A binder for this site on a cytochrome b5 domain-containing protein from a Myxococcales bacterium faced a problem of mixed chemistry. The surface combined aliphatic and aromatic side chains, which favor burial, with lysines and other polar groups, which are costly to strip of water unless given a partner. All structures and outcomes described here were in silico predictions rather than measurements.

The target sequence was: MGLLDKIVQNTKFVAKAVRAATRERVQPAPREPLPKGEARDYTADELRGYDGSDKTRPVLLAIEGRVFDVTHGRSFYGKGGPYEMFAGRECAVALAKMSFDEADVHGDTSVLDDFERGKLNDWLETFEGKYVELGKLVS

The starting design, a 69-residue minibinder, was: MSVAEQVIDEMRKDFLKVVQGKMSIREYKEKWEKRIEELKEEGKISEKEAKMLKEVLHNNLQAVMMPMI

Predicted complex (target, then binder):
Amino acid sequence: MGLLDKIVQNTKFVAKAVRAATRERVQPAPREPLPKGEARDYTADELRGYDGSDKTRPVLLAIEGRVFDVTHGRSFYGKGGPYEMFAGRECAVALAKMSFDEADVHGDTSVLDDFERGKLNDWLETFEGKYVELGKLVS
Amino acid sequence: MSVAEQVIDEMRKDFLKVVQGKMSIREYKEKWEKRIEELKEEGKISEKEAKMLKEVLHNNLQAVMMPMI
């Protein structure tokens, strides 16, 4: 089997494995109201206070200066979650690069190539459909 | 079986651990970025093969991350 055939087979394998894993996952709706972020603009300092460390507060993040309430995604963005480093922060570049490096948790998208820009746009579309946008990140 | 093909087989085994929650996405990414670069520097895979393997890794990461965001 050649390398290209192996790559194609791998693509089919991972798609199937993810579909099976996500099909089996069921998350019950919360029984209690979740804390909600206020619809307003936020400073970077304010945003850091919504990093998921306080369970009585919403979890917020920013993507290209757009602030999203990701409290419904606390399993991902809260402490112990796979994306905890994004909570309370501007994370456009980290999302675009699929990066977990602290140095990439920022919003200077001038560092992105066309492929990474396309990935960022795909992530933004998902956030727009899934989470409430509260306002802009200011200063 | 080439070294590059063997890498794909090993990445698939680890990918199952990731979807099962036994290995984090971060661990998976870091392990295989490092391993691919080491193999290239050791001359065991070509620069072209290393690029192809990095693309496989990025596609695998996207496949698991997209439904979890």

The binder's first helix lay against the target's N-terminal helix, its second touched the target loop bearing Phe100, and its third ran toward a cluster of target aromatics including Tyr83 and Trp123. Each design was compared with the parent, the best sequence at that point, and only improvements were carried forward.

For this binder, p.Ile25Tyr was predicted to hinder binding. Ile25, in the second helix, had rested against the target's Phe100, whereas the tyrosine variant could not be placed reliably. A larger, hydroxyl-bearing ring may have fitted poorly against that loop.

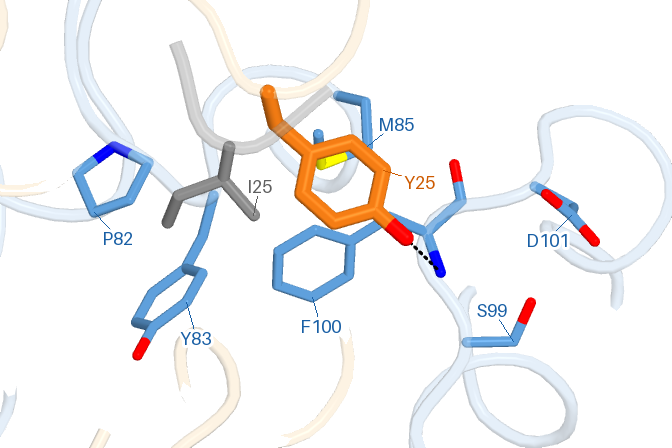
The p.Ile25Tyr change near target Tyr83 and Phe100, with the old side chain gray, the new one orange and target residues blue. Here and below, any dashes link polar atoms that lie close in one sampled model; the text follows the consensus of the predictions, so the two can differ.

Carrying p.Ile69Asn, the modelled complex appeared less stable than the parent. The binder's C-terminal isoleucine had nestled against target Tyr83, Trp123 and Phe127, its backbone hydrogen-bonded to Lys130 and Tyr131. Asparagine left the binding mode uncertain, perhaps because a short polar amide was a poor match for those rings.

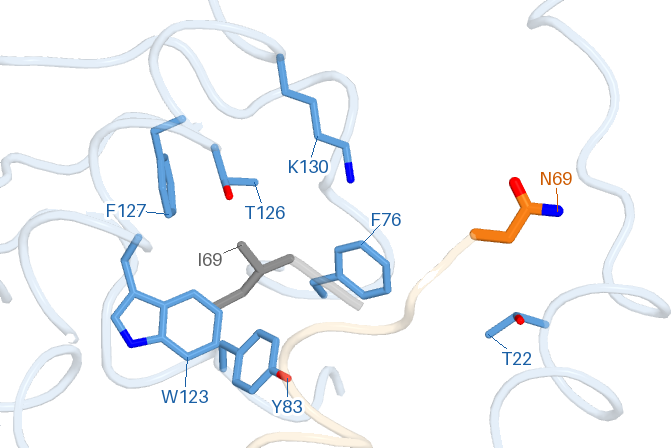
The p.Ile69Asn variant laid onto the parent's pose, with target Tyr83, Trp123 and Phe127.

At the same position, p.Ile69Phe was a probable impairment of computed binding. No dependable arrangement replaced the isoleucine's contacts. Hydrophobicity alone was apparently insufficient, and a rigid ring may have been the wrong shape for the space.

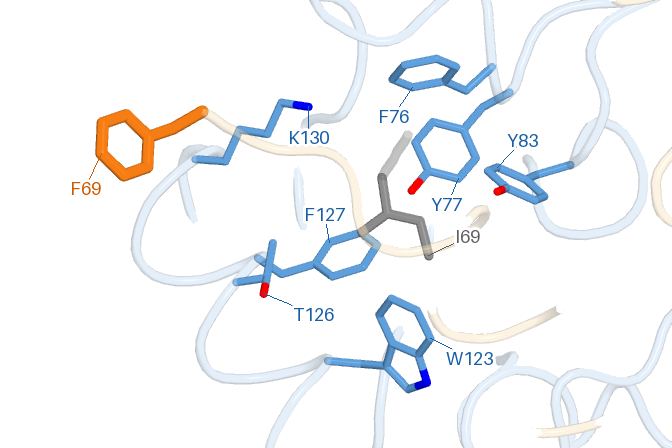
The p.Ile69Phe variant laid onto the parent's pose, with target Phe76, Tyr83 and Trp123.

The p.Arg26Tyr + p.Val64Tyr + p.Ile69Gln variant was evaluated, and the prediction was detrimental. In the parent, binder Arg26 had hydrogen-bonded to the backbone of target Phe100, Val64 had touched target Val18, and Ile69 had sat among the aromatics. The variant docked ambiguously, and no single change could be blamed.

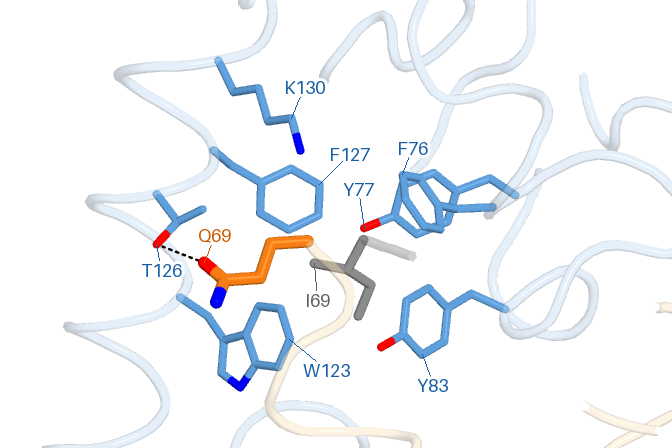
The p.Ile69Gln change beside target Tyr83, Trp123 and Phe127.

The change p.Pro67Arg was expected to weaken binding. Pro67, near the end of the binder's third helix, had lain against target Val18 and Thr22, but arginine yielded no trustworthy complex. A long cation plausibly suited this small, uncharged patch poorly.

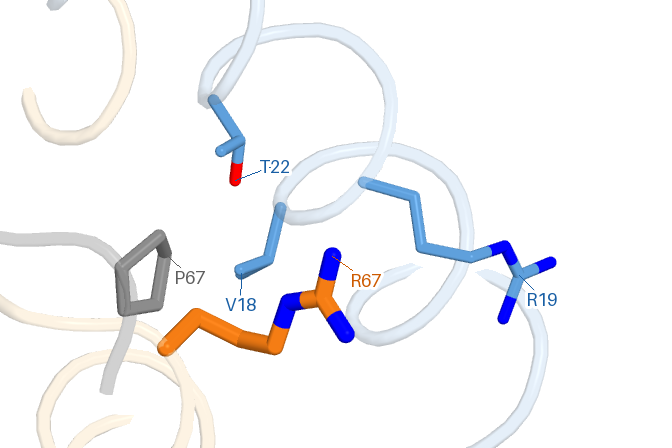
The p.Pro67Arg change near target Val18, Arg19 and Thr22.

With p.Ile69Met, the predicted complex appeared more stable than the parent, and this design took its place. Methionine kept the contacts with target Tyr83 and Trp123, exchanged Phe127 for Tyr77, Phe86 and Leu95, and added a backbone hydrogen bond to Tyr77. Elsewhere, binder Gln62 gained a bond to the backbone of target Lys119, while Arg26 lost its bond to Phe100. A flexible, unbranched, nonpolar chain presumably reached into the pocket as isoleucine, asparagine and phenylalanine could not.

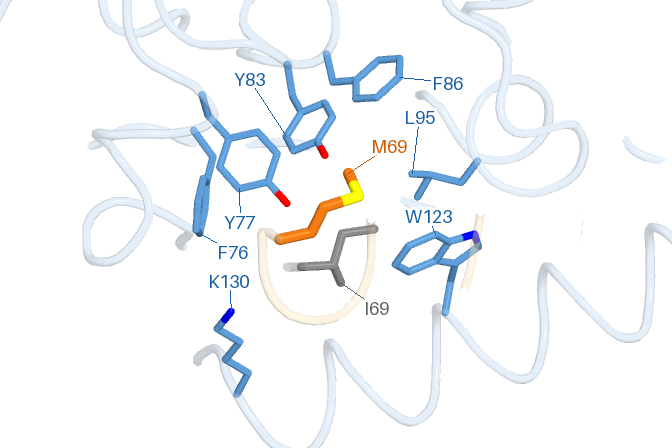
The p.Ile69Met change among target Tyr77, Tyr83, Phe86, Leu95 and Trp123.

Against this target, p.Lys29Leu probably impaired binding in the model. In the new parent, Lys29 of the second helix leaned on target Met98. Leucine met Phe100 instead, and binder Met66 lost touch with target Thr126. The longer reach of lysine may have mattered more than added hydrophobicity.

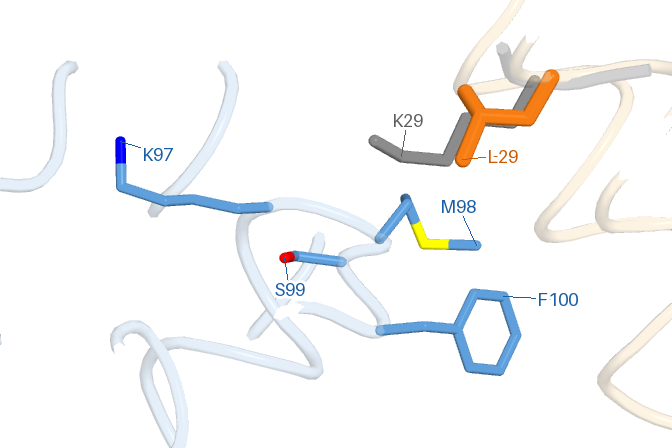
The p.Lys29Leu change beside target Met98 and Phe100.

For p.Gln62Arg, the computed verdict was strongly detrimental. Gln62, in the third helix, had fitted against target Met98, Lys119 and Trp123 and hydrogen-bonded to both the side chain and backbone of Lys119. Arginine gave no credible binding mode. Unlike the amide, it could not accept a hydrogen bond, and it probably brought positive charge too near the lysine.

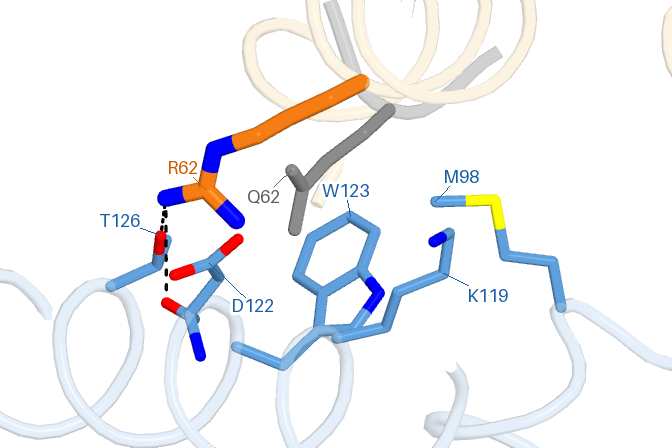
The p.Gln62Arg change near target Met98, Lys119 and Trp123.

In this binder, p.Met68Gln was predicted to help binding greatly, and it entered the parent. Met68, at the end of the third helix, had touched only target Phe76. Glutamine preserved that contact while also lying against Tyr83 and hydrogen-bonding to it. The amide apparently supplied a polar partner without sacrificing packing.

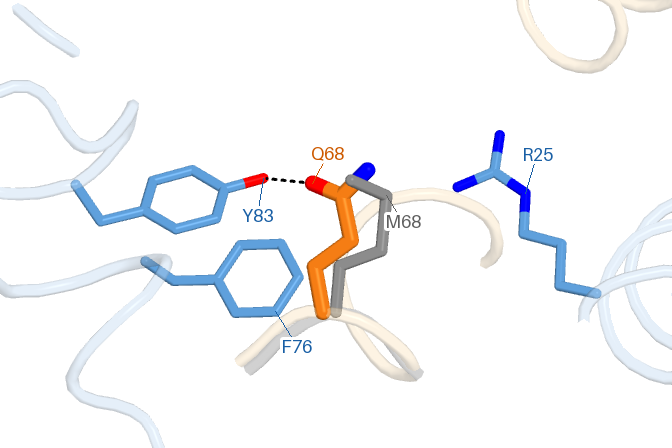
The p.Met68Gln change beside target Arg25, Phe76 and Tyr83.

Bearing p.Glu47Ala, the modelled complex appeared about as stable as the parent. Neither residue at this third-helix position made lasting contact with the target, which probably explained the indifference.

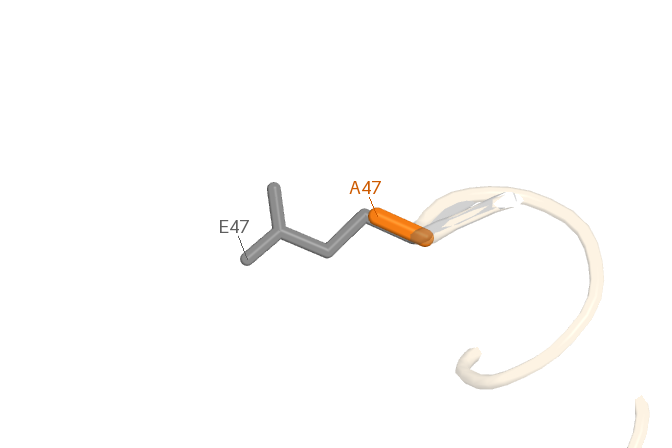
The p.Glu47Ala change, with no target residue close enough to be drawn.

The change p.Met66Lys made little difference to predicted binding. Met66 of the third helix had covered target Asp122, Trp123 and Thr126, while lysine retained only Trp123. Its flexible methylene chain may have stood in adequately for methionine.

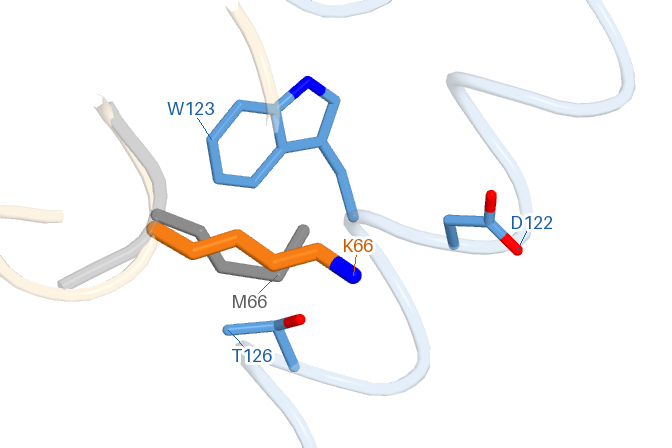
The p.Met66Lys change near target Asp122, Trp123 and Thr126.

Assessment of p.Met52Val + p.Met66Glu + p.Gln68Ile returned a markedly detrimental prediction. In the binder's third helix, Val52 kept target Ile7 but lost Leu3 and Leu4. Glu66 hydrogen-bonded to target Thr126 but no longer touched Asp122, and Ile68 kept its aromatic neighbors without the bond to Tyr83. Binder Gln62 also loosened its hold on target Lys119. Any of these losses could have contributed.

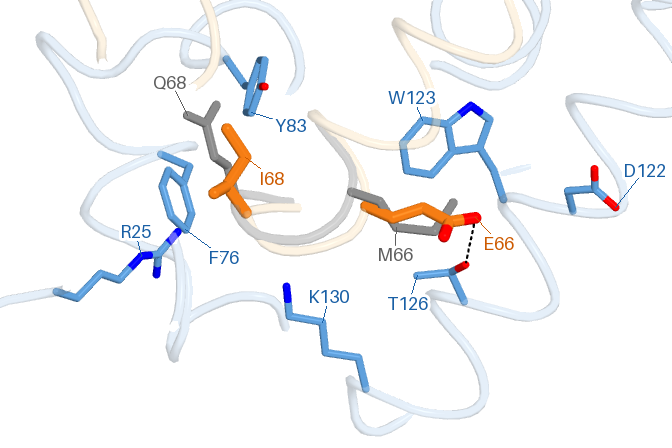
The p.Met66Glu + p.Gln68Ile changes with target Phe76, Tyr83, Asp122, Trp123 and Thr126.

On its own, p.Pro67Ala was expected to hinder binding. Proline had sat against target Val18, whereas alanine only grazed Val18 and Lys130. Binder Arg12 gained hydrogen bonds to target Lys6 and Asn10, but binder Ile8, Lys29 and Glu55 each lost a contact. The small change seemed to shift the wider interface.

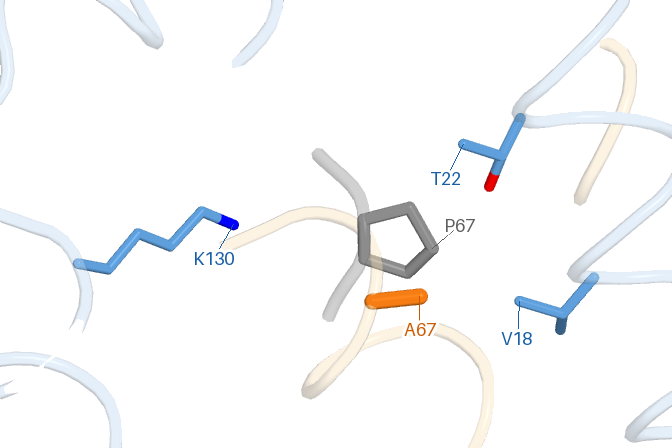
The p.Pro67Ala change near target Val18, Thr22 and Lys130.

Carrying p.Asn59Ala, the computed complex appeared far less stable than the parent. Asn59, in the third helix, had touched target Phe115 and hydrogen-bonded to Lys119, and alanine did neither. Binder Gln62 also lost its bond to the Lys119 backbone, suggesting that the two amides held this lysine cooperatively.

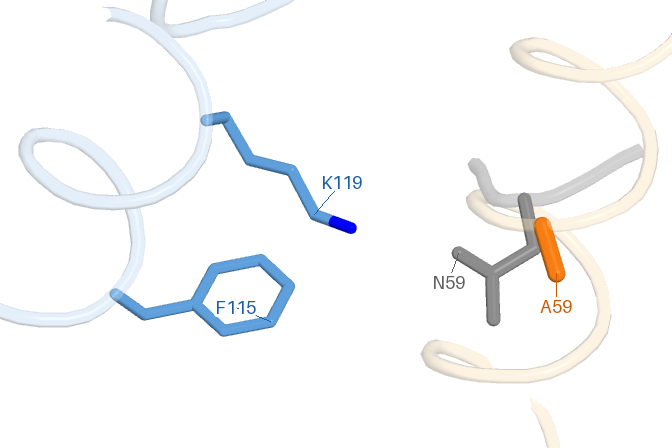
The p.Asn59Ala change beside target Phe115 and Lys119.

Together, p.Phe15Met + p.Arg26Glu + p.His58Arg amounted to a probable large impairment of modelled binding. Met15, in the binder's first helix, kept target Val14 but lost Val18, while Glu26 still touched Phe100. Arg58, in the third helix, retained the histidine's contacts with target Met98 and Phe115 and formed a salt bridge with Glu116, but approached the like-charged Lys97. Lost packing or repulsion may have outweighed the ion pair, although the effects could not be separated.

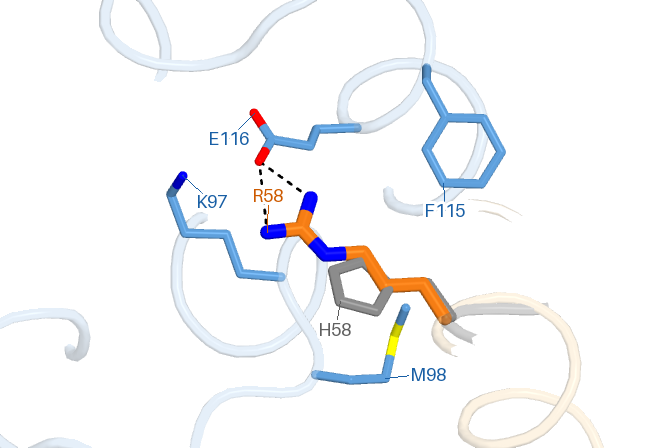
The p.His58Arg change among target Lys97, Met98, Phe115 and Glu116.

The p.Met66Tyr variant drew a strongly detrimental prediction. Tyrosine kept only target Trp123, as the tolerated lysine had, so local contacts did not explain the result. Binder Glu55 and Asn59 both left target Phe115, however, and binder Glu30 neared the like-charged target Asp101. The rigid ring may have displaced the binder.

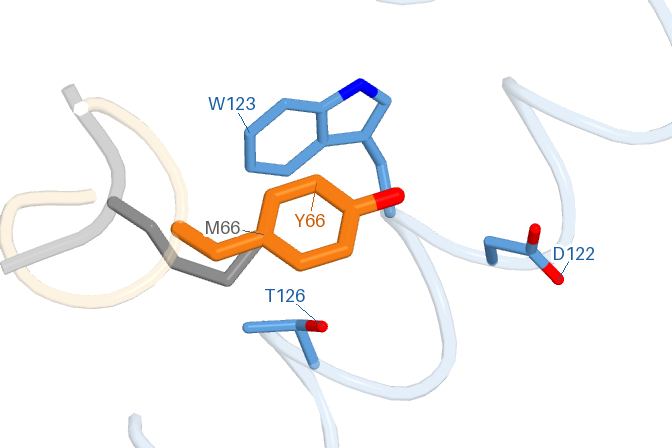
The p.Met66Tyr change near target Asp122, Trp123 and Thr126.

For this binder, p.Arg12Met + p.His58Ala + p.Pro67Ala was predicted to help binding, and all three changes were retained. Arg12, in the first helix, had touched target Phe13 while lying near the positive Lys6. Methionine removed that charge and spread over Gln9, Asn10 and Phe13. Ala58 kept target Phe115 but lost Met98, and Ala67 only brushed Val18 and Thr22. Since p.Pro67Ala alone had been unfavorable, the gain presumably depended on one or both of its companions. Relief of repulsion was a plausible but untested explanation.

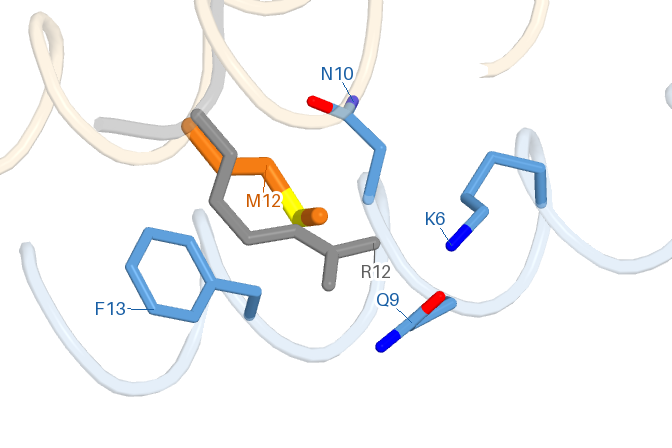
The p.Arg12Met change beside target Lys6, Gln9, Asn10 and Phe13.

This design was the best overall, with a confidently modelled interface and predicted binding far better than at the start. It carried p.Arg12Met + p.His58Ala + p.Pro67Ala + p.Met68Gln + p.Ile69Met, and its sequence was: MSVAEQVIDEMMKDFLKVVQGKMSIREYKEKWEKRIEELKEEGKISEKEAKMLKEVLANNLQAVMMAQM

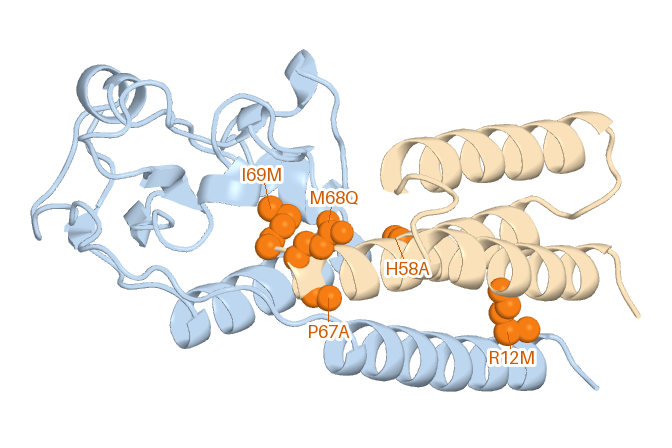
The whole final complex, with the target pale blue, the binder pale orange and side chains that differ from the start as orange spheres.

Taken together, the predictions favored a flexible nonpolar side chain, methionine, at binder position 69 in the target's aromatic pocket, and a glutamine at 68 to hydrogen-bond to target Tyr83. They also favored neutral amides at binder positions 59 and 62 around target Lys119. Isoleucine at 25 and lysine at 29 were preferred beside the target's Met98 and Phe100, and position 66 accepted the flexible chain of either methionine or lysine. Nonpolar residues at 12, 15 and 52 appeared to suit the target's N-terminal helix, although that evidence came only from combined changes.

The predictions disfavored aromatic rings at binder positions 25, 66 and 69, asparagine at 69, arginine at 62 or 67, and alanine at 59 or, as a lone change, at 67. In general, they favored side chains that fitted the target's hydrophobic surfaces without excess bulk and offered its polar groups a hydrogen bond without bringing like charges together.